Biochemist: Our target is the HTH cro/C1-type domain-containing protein, and the binder is a small helical protein. Each effect we discuss rests on an interface score that a structure prediction model computes, and the structures are predicted too; nothing here is measured.

Target sequence: MAKTLSTLTEALLETADDMHSVGLMGDDTYRKITVRHLGPDAPPTAAPITPDEIRGVREEAHLSQAALAKYLNLTTGYVSQLERGTKQAKGPALALLNVIRRKGIEVVQ

Starting binder sequence: GLTLEELREKIEELAESPKDDGSRKKAFNYLRQIQRYFKGEPGNPELKEEMFEVIDFFIDPVKGNPFDPEKQRILYRYLYKMFNVMIREFEKSQ

Predicted starting complex, target first:
């Protein structure tokens, strides 16, 4: 990353991530903002998250897989698959997991 | 029109208790007043472009979402947060 973002732009990107994760912002709008400000260094709409990172999110919050699944509106089996790496987090689940990783579980409560 | 402090207070009120679809119309009106205020203020062109992007960022969610008190409360809390950041950065630039 060659340039430092302004304070206002950093706050806007953070807010866009949050609003996108809770369904207040669509994928197209989110992509426009992230591409505009992050350019060639921008990750896809939401960064990939590894099985170990997903488990870390859950364990840091002191949650069972079933409890995390309820917060994410997923099945317990799907969360288990994400943590084992037999499924990849995509779409809304990927976005929510990234928000929780950055901000903690309280953002979904 | 309203001063920046009055607009901040009005947005805070919306974030605390959106009551009906009228809250959406109020939020849109406040966003337009904020936009007009900063159009008239001298200031750093790059910062002003960023501020207009923030204002535009909120227009579609405010206009496009049907009334839902939970979602509106969350939306207006983000608006209040961003408005405070925007004012602080503008004041620092003066």
């Amino acid at each position: 990353m060659a340039k430092t973002l302004s304070t206002l732009t950093e706050a806007l990107l953070e807010t866009a991530d949050d609003m996108h994760s809770v369904g207040l912002m669509g994928d197209d709008t989110y992509r426009k903002i992230t591409v505009r400000h992050l350019g060639p260094d921008a990750p896809p709409t939401a960064a990939p998250i590894t099985p170990d990172e997903i488990r870390g999110v859950r364990e840091e919050a002191h949650l069972s897989q079933a409890a995390l699944a309820k917060y994410l509106n997923l099945t317990t089996g799907y969360v288990s698959q994400l943590e084992r790496g037999t499924k990849q987090a995509k779409g809304p689940a990927l976005a929510l997991l990234n928000v929780i990783r950055r901000k903690g579980i309280e953002v979904v409560q | 029109g309203l001063t920046l402090e009055e607009l901040r207070e009005k947005i805070e009120e919306l974030a605390e208790s959106p009551k009906d679809d009228g809250s959406r119309k109020k939020a849109f009106n406040y966003l337009r007043q904020i936009q007009r205020y900063f159009k008239g203020e001298p200031g750093n062109p790059e910062l002003k472009e960023e501020m207009f992007e923030v204002i535009d960022f909120f227009i579609d969610p405010v206009k496009g979402n049907p009334f839902d008190p939970e979602k509106q409360r969350i939306l207006y809390r983000y608006l209040y947060k961003m408005f405070n950041v925007m004012i602080r950065e503008f004041e620092k630039s003066q």

The first mutant has tyrosine in place of Glu53 and tyrosine in place of Lys71. In the starting design, Glu53 on binder helix 3 lies against target Leu12, Arg36 and His37, with a salt bridge to Arg36 and a hydrogen bond to His37. Lys71 on helix 4 rests against target Leu24. How does it fare?

Structural biologist: It ranks far lower than the starting design, which stays the incumbent. The model settles on no reliable pose, so the new contacts can't be read. A likely factor is the lost negative charge at 53, since tyrosine can't form a salt bridge with Arg36, but the two mutations aren't separated.

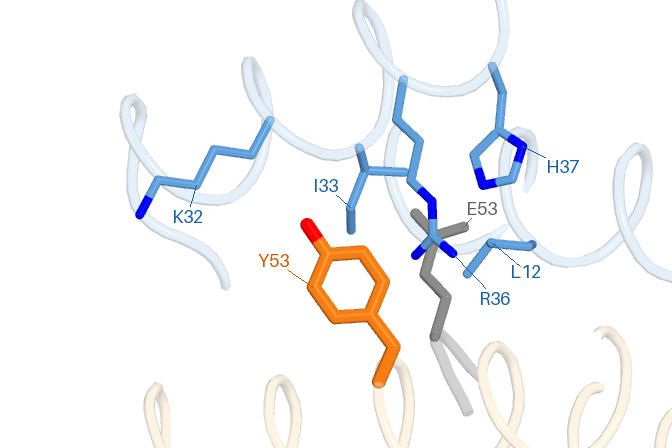
Tyrosine in place of Glu53, with the old side chain in gray, the new one in orange and target residues Leu12, Arg36 and His37 among those in blue. Throughout, dashed lines are the polar contacts of just the one model drawn; the description keeps to bonds found in a majority of the models.

Biochemist: Next, methionine in place of Glu53, together with leucine in place of Met82. Met82 is on helix 4, against target Ala11, Leu12 and Thr15. Is a greasy side chain at 53 any better?

Structural biologist: Predicted affinity is lower, and the incumbent stands. Again the pose is too uncertain to compare contacts. Methionine, like tyrosine, has no charge to offer Arg36, which may explain the drop, though leucine at 82 could share the blame.

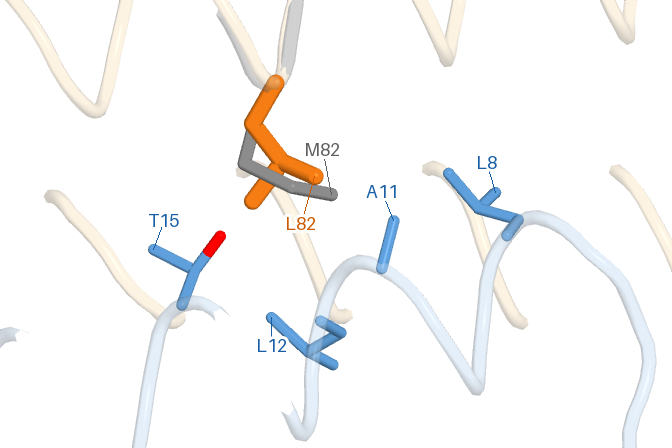
Leucine in place of Met82, laid onto the earlier design's pose, near target residues Leu8, Ala11, Leu12 and Thr15.

Biochemist: Then leucine in place of Met82 again, now with valine in place of Pro61. Pro61 sits on helix 3 and touches target Met19.

Structural biologist: Predicted binding is essentially unchanged, so neither mutation is carried forward. Val61 still meets Met19, and Leu82 keeps Met82's contacts with Ala11, Leu12 and Thr15. Binder Asn65 also gains a hydrogen bond to the backbone of target Leu24. One nonpolar side chain seems to stand in for another at both places, which makes methionine at 53 the likelier source of the previous loss.

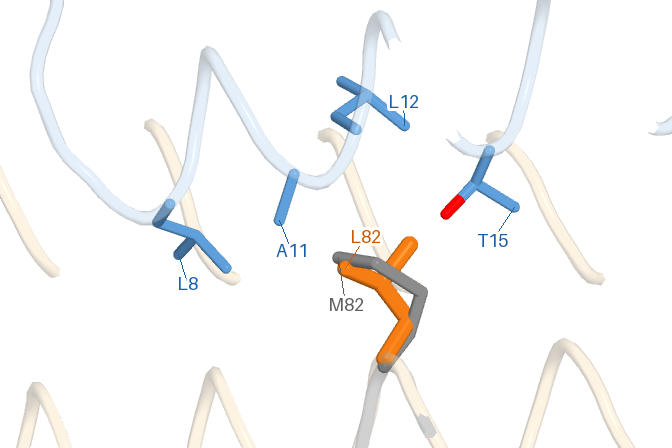
Leucine in place of Met82, beside target residues Leu8, Ala11, Leu12 and Thr15.

Biochemist: What about valine in place of Pro42 and leucine in place of Ile74? Pro42 is in a binder loop with no lasting target contact, while Ile74 on helix 4 rests against target Leu24.

Structural biologist: This mutant ranks better and becomes the incumbent, carrying both Val42 and Leu74. Yet the contacts don't explain it: Leu74 only grazes Leu24, Val42 still touches nothing steadily, and binder Met86 loses its contact with target Leu8.

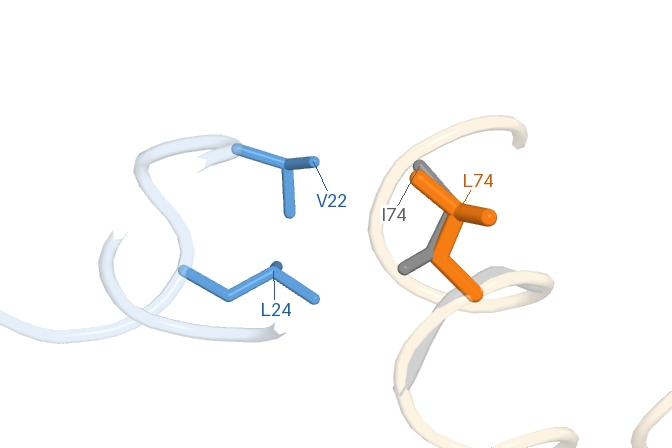
Leucine in place of Ile74, with the old binder laid onto the new pose, near target residues Val22 and Leu24.

Biochemist: Now lysine in place of Gly64 and valine in place of Asn65. Gly64, on helix 3, makes no steady target contact, and Asn65, in the loop after it, only brushes target Leu24.

Structural biologist: It comes out ahead in the prediction, so Lys64 and Val65 join the incumbent. Lys64 still has no steady partner and Val65 merely brushes Leu24, as asparagine did. The listed contacts leave the gain unexplained.

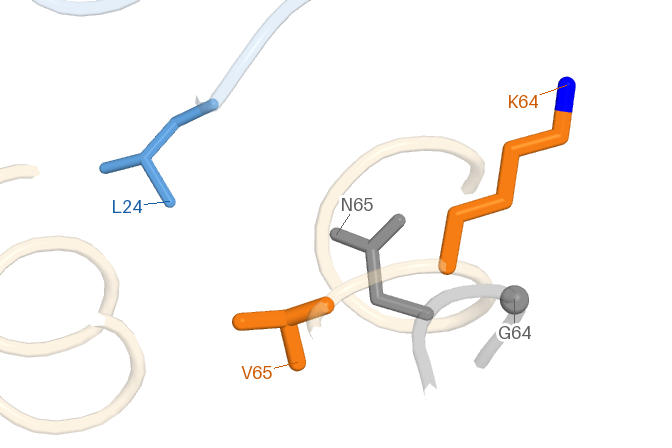
Valine in place of Asn65 and lysine in place of Gly64, near target residue Leu24.

Biochemist: The next mutant puts isoleucine in place of Glu53 and alanine in place of Phe58. Glu53 still has its salt bridge to target Arg36 and its hydrogen bond to His37, and Phe58 on helix 3 covers target Met19.

Structural biologist: Predicted binding is strongly reduced, and the incumbent stays. Ile53 leans on Arg36 without a salt bridge, and Ala58 reaches nothing steadily. Binder Phe57 also lets go of target Ala16, Met19 and Met25. Asp60 gains packing and a hydrogen bond with Thr29, and Val65 gains Leu24, without rescuing the score. Losing both a charge and a large aromatic side chain probably hurts, but their shares are unknown.

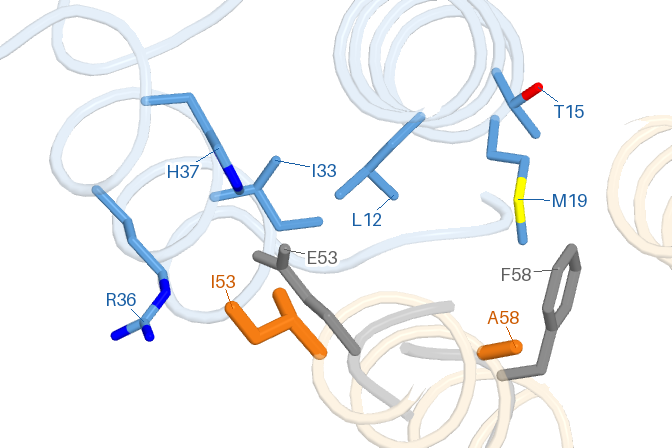
Isoleucine in place of Glu53 and alanine in place of Phe58, near target residues Leu12, Met19, Ile33, Arg36 and His37.

Biochemist: Consider alanine in place of Pro18, a binder loop residue without steady target contact, plus leucine in place of Met82, which still lies against target Ala11, Leu12 and Thr15.

Structural biologist: The mutant ranks level with the incumbent, which is kept. Leu82 holds the same target residues, and Ala18 remains without a steady contact. Binder Leu75 picks up Met19 and Met86 picks up Leu8, with no visible benefit. Leucine and methionine are both nonpolar and similar in size, which fits the lack of change.

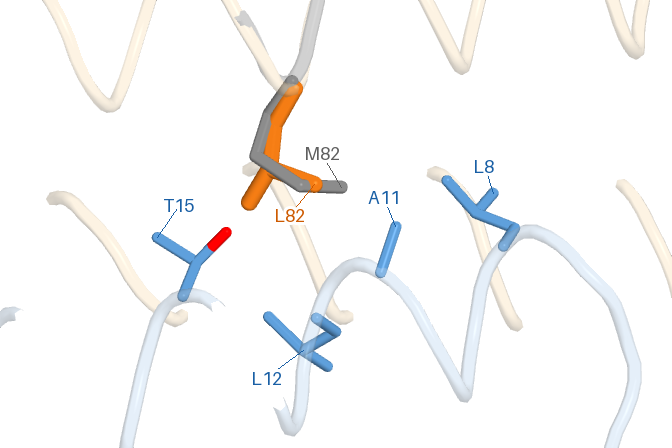
Leucine in place of Met82, with target residues Leu8, Ala11, Leu12 and Thr15.

Biochemist: Would glutamine in place of Glu53 keep enough of its character? It comes with lysine in place of Glu89, a residue far along helix 4 that touches target Thr7.

Structural biologist: Predicted affinity is lower; the incumbent holds. Gln53 only skims Leu12 and His37, and both the salt bridge and the hydrogen bond are gone. Lys89 skims Ser6 and Thr7, while binder Phe57 gains Thr15. Glutamine is close to glutamate in size but uncharged, so the missing charge is a plausible cause, with lysine at 89 a possible contributor.

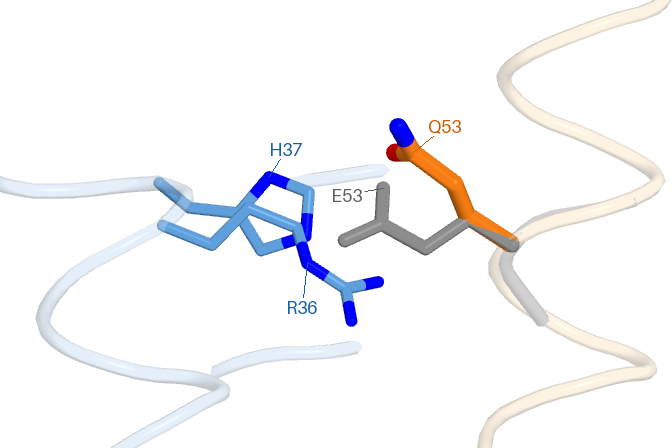
Glutamine in place of Glu53, with the old binder laid onto the new pose, near target residues Arg36 and His37.

Biochemist: Next come proline in place of Val54 and aspartate in place of Glu89. Val54 is on helix 3 against target Leu8 and Leu12; Glu89 touches Thr7.

Structural biologist: This one ranks far worse, and the incumbent is unchanged. Pro54 still meets Leu8 and Leu12, but binder Glu50 loses its hydrogen bond to target Ser6 and Phe57 loses Ala16. Asp89 just grazes Leu8. Proline is poorly suited to the middle of a helix, so a disturbed helix 3 is a reasonable suspicion.

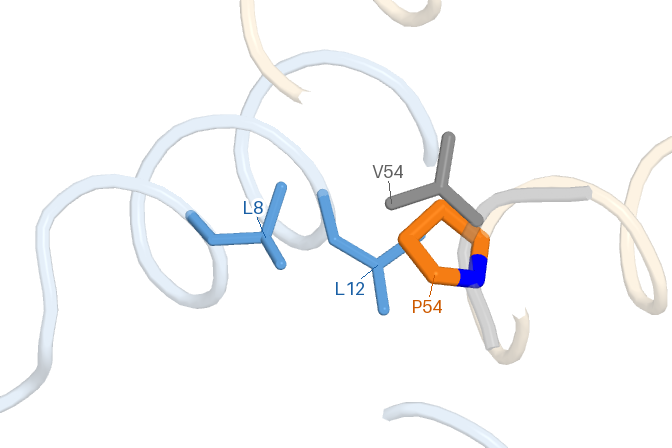
Proline in place of Val54, near target residues Leu8 and Leu12.

Biochemist: Now arginine in place of Glu50 and glutamine in place of Phe58. Glu50, on helix 3, hydrogen-bonds to target Ser6, and Phe58 covers Met19.

Structural biologist: Predicted affinity is much lower, so neither is kept. Arg50 actually gains contacts: packing with Leu5, Leu8 and His37, and hydrogen bonds to Thr9 and to the backbone of Leu5. Binder Asn44 and Leu47 reach Met1, and Leu47 also reaches Leu5. But Val54 loses Leu8 and Leu12, Phe57 loses Ala16, and Gln58 has no steady contact. A polar side chain is a poor replacement for phenylalanine beside Met19, which may account for part of the loss.

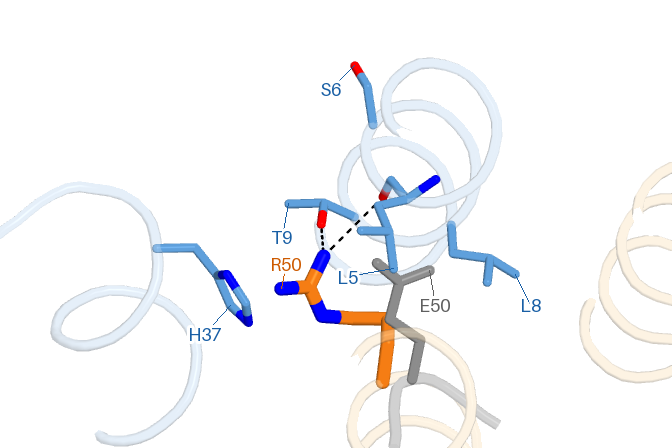
Arginine in place of Glu50, near target residues Leu5, Ser6, Leu8, Thr9 and His37.

Biochemist: If 58 prefers something nonpolar, how about valine in place of Phe58, with methionine in place of Glu89? The old residues touch target Met19 and Thr7 respectively.

Structural biologist: It falls far behind in the prediction, and the incumbent remains. Val58 has no steady target contact, while Met89 still meets Thr7. Binder Phe57 gains Thr15 and Val65 gains Leu24. Valine is nonpolar but much smaller than phenylalanine, so size may matter at 58; the change at 89 can't be excluded.

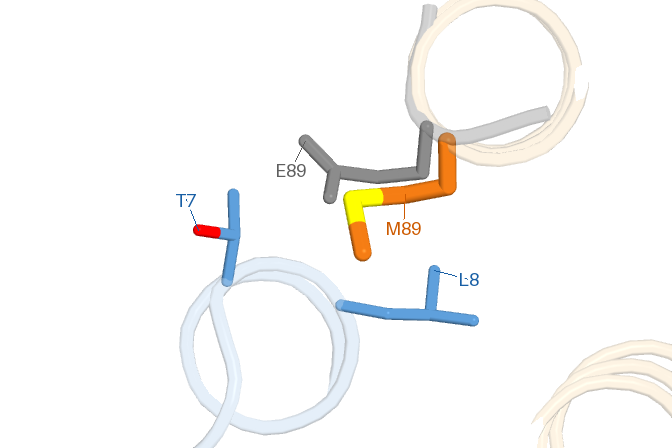
Methionine in place of Glu89, near target residues Thr7 and Leu8.

Biochemist: Then a ring at 58: histidine in place of Phe58, alongside glutamine in place of Glu50. Phe58 again covers target Met19, and Glu50 bonds to Ser6.

Structural biologist: Predicted binding is reduced, and the incumbent stays. Gln50 keeps the hydrogen bond to Ser6 and adds Leu8, yet His58 leaves Met19 and only grazes Thr15. Phe57 gains Thr15 and Val65 gains Leu24. Histidine is aromatic but more polar than phenylalanine, which may suit Met19 less well.

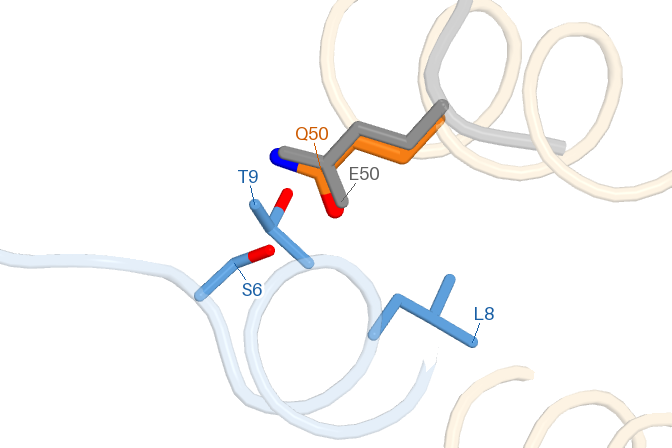
Glutamine in place of Glu50, near target residues Ser6, Leu8 and Thr9.

Biochemist: What of leucine in place of Glu53 and methionine in place of Leu74? Glu53 has its charged and hydrogen-bonded partners, Arg36 and His37, and Leu74 now rests against Leu24.

Structural biologist: The mutant ranks lower, so both old residues stay. Leu53 lies against Arg36 but cannot form a salt bridge. Binder Glu49 forms one with Arg36 instead, apparently without making up the difference. Met74 moves from Leu24 to Val22. Lost charge at 53 again fits, though the change at 74 may contribute.

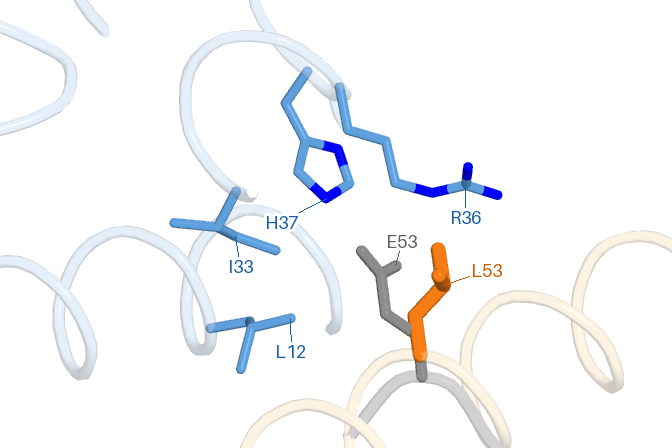
Leucine in place of Glu53, near target residues Leu12, Ile33, Arg36 and His37.

Biochemist: On helix 4, try valine in place of Tyr78 and leucine in place of Lys81. Tyr78 spans target Thr15, Asp18, Met19 and Leu24; Lys81 lightly touches Thr15 and Asp18.

Structural biologist: Predicted affinity drops sharply, and the incumbent holds. The whole binder shifts its pose. Val78 keeps only Met19, Leu81 lands on Val99, Val107 and Val108, Phe57 gains Thr15, and Val85 loses Ala11. Valine is too small to cover what tyrosine did, and leucine gives up a positive charge near Asp18; either could matter.

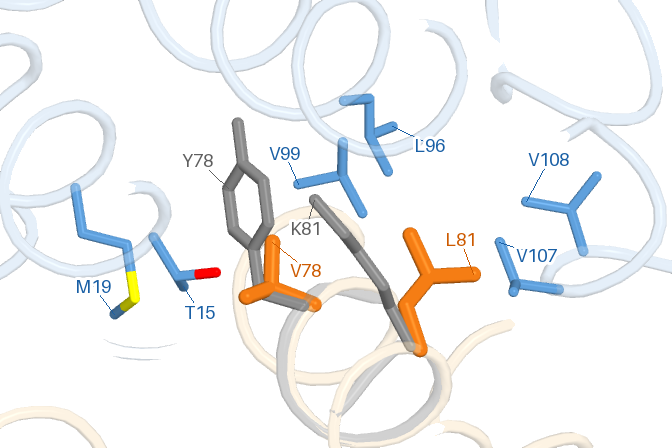
Valine in place of Tyr78 and leucine in place of Lys81, with the old binder laid onto the new pose, near target residues Thr15, Met19, Val99, Val107 and Val108.

Biochemist: Next, methionine in place of Leu2, a loop residue without steady target contact, and valine in place of Phe57. That phenylalanine, on helix 3, lies against target Leu12, Ala16, Met19, Met25 and Ile33.

Structural biologist: It ranks higher, and Met2 and Val57 enter the incumbent. Val57 keeps Leu12, Met19 and Ile33 but gives up Ala16 and Met25. Binder Val65 gains Leu24, and Lys81 gains a salt bridge with Glu14. That new charge pairing may help, but the contacts don't settle which mutation matters.

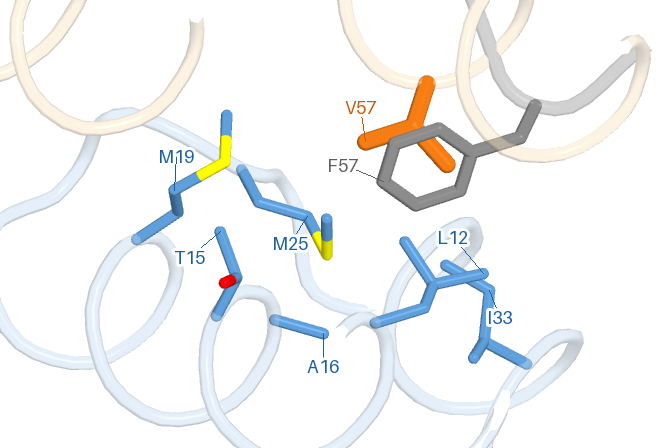
Valine in place of Phe57, near target residues Leu12, Ala16, Met19, Met25 and Ile33.

Biochemist: Now serine in place of Glu50 and histidine in place of Glu53. Glu50 bonds to target Ser6; Glu53 has Leu12, Arg36 and His37.

Structural biologist: Predicted binding is reduced, with the incumbent retained. His53 keeps all three neighbors and the hydrogen bond to His37, but not the salt bridge to Arg36. Ser50 only brushes Leu8 and loses Ser6. Val57 also loses Met19, and Val65 loses Leu24. The absent negative charge at 53 is a likely factor, with the shorter side chain at 50 possibly adding to it.

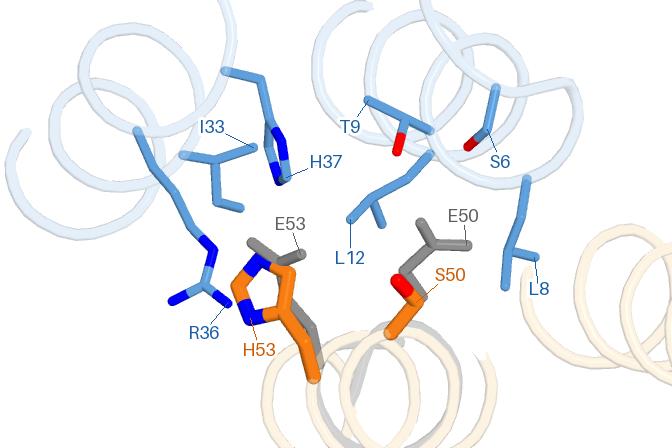
Histidine in place of Glu53 and serine in place of Glu50, near target residues Ser6, Leu8, Leu12, Arg36 and His37.

Biochemist: Valine in place of Pro61 returns, this time with arginine in place of Lys81. Pro61 touches target Met19, and Lys81 has a salt bridge with Glu14 and a hydrogen bond to Thr15.

Structural biologist: This mutant comes out ahead, so Val61 and Arg81 are carried forward. Val61 still meets Met19, while Arg81 trades its old partners for a salt bridge with Asp18. Glu50 gains Leu8, Lys71 gains Leu24, and Asp60 gains a hydrogen bond to Thr29. Against that, Val57 loses Met19, Val65 loses Leu24 and Met82 loses Thr15. Arginine keeps the positive charge that this acidic patch suits, but the gain can't be assigned to it alone.

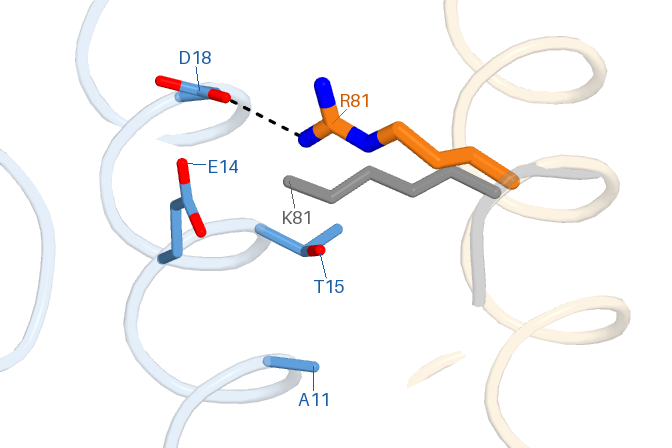
Arginine in place of Lys81, near target residues Ala11, Glu14, Thr15 and Asp18.

Biochemist: And glutamate in place of Pro45, on helix 3 without steady target contact, with leucine in place of Met82? Met82 now lies against target Leu8, Ala11 and Leu12.

Structural biologist: Predicted affinity is about the same, and the incumbent is kept. Leu82 swaps Leu8 for Thr15, and Glu45 finds no steady partner. Arg81 gains a hydrogen bond to Thr15, while Val85 and Met86 both gain Leu8. Similar nonpolar side chains at 82 again seem interchangeable.

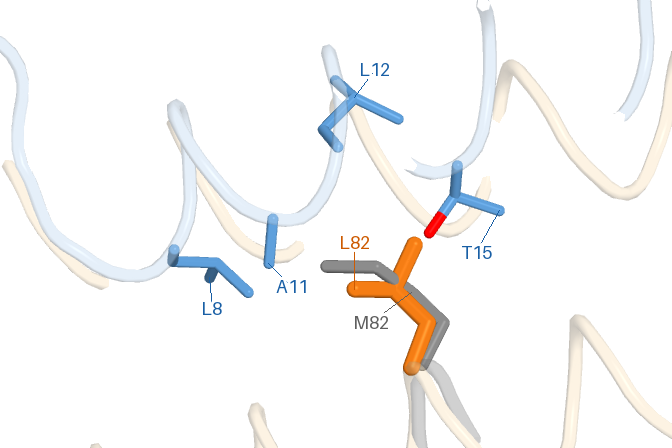
Leucine in place of Met82, near target residues Leu8, Ala11, Leu12 and Thr15.

Biochemist: So which design is best overall?

Structural biologist: The one with Val61 and Arg81, which also carries Met2, Val42, Val57, Lys64, Val65 and Leu74. It ranks far better than the starting design, and its predicted interface is a confident one.

Best design sequence: GMTLEELREKIEELAESPKDDGSRKKAFNYLRQIQRYFKGEVGNPELKEEMFEVIDVFIDVVKKVPFDPEKQRLLYRYLYRMFNVMIREFEKSQ

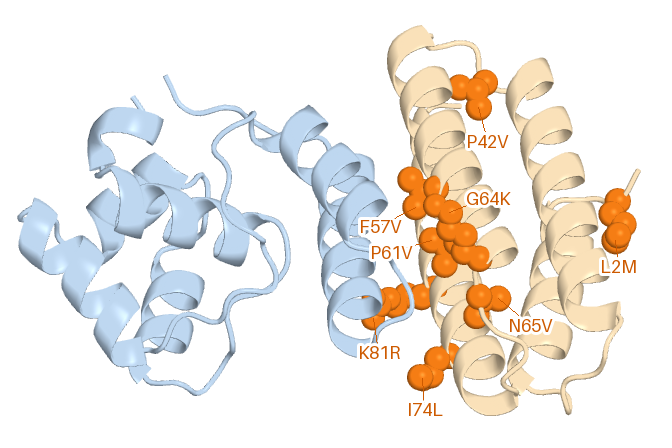
The whole complex of the best design, with the target in pale blue, the binder in pale orange and the side chains that differ from the start as orange spheres.

Biochemist: What does this target want from a binder?

Structural biologist: The predictions most consistently favor glutamate at 53, facing target Arg36 and His37. Every mutant that replaces it ranks lower, whether the new side chain is nonpolar, aromatic or polar, and none restores the salt bridge from that position. Each carries a second mutation, but in one of them that is leucine at 82, which changes little elsewhere. Phenylalanine at 58 also looks worth keeping against Met19: alanine, valine, glutamine and histidine all appear in losing mutants, though again never alone.

Biochemist: And the rest of helix 3?

Structural biologist: Glu50 is best left alone, with the same caution about paired mutations; extra contacts from arginine don't bring a better rank. Avoid proline at 54, where a nonpolar helix residue faces Leu8 and Leu12. Valine is accepted at 57 and 61, so bulk isn't always needed.

Biochemist: Helix 4?

Structural biologist: The predictions favor a positive charge at 81, near Glu14 and Asp18, and tyrosine at 78, although those two are lost together in the one mutant that tests their removal. Position 82 needs a nonpolar side chain, and methionine or leucine serves. Leucine at 74 sits in the best design near Leu24. Glu89 is safest kept beside Thr7, but its own effect is never isolated. Finally, more contacts don't guarantee a better prediction, and some gains, such as those with Val42 and Lys64, remain unexplained.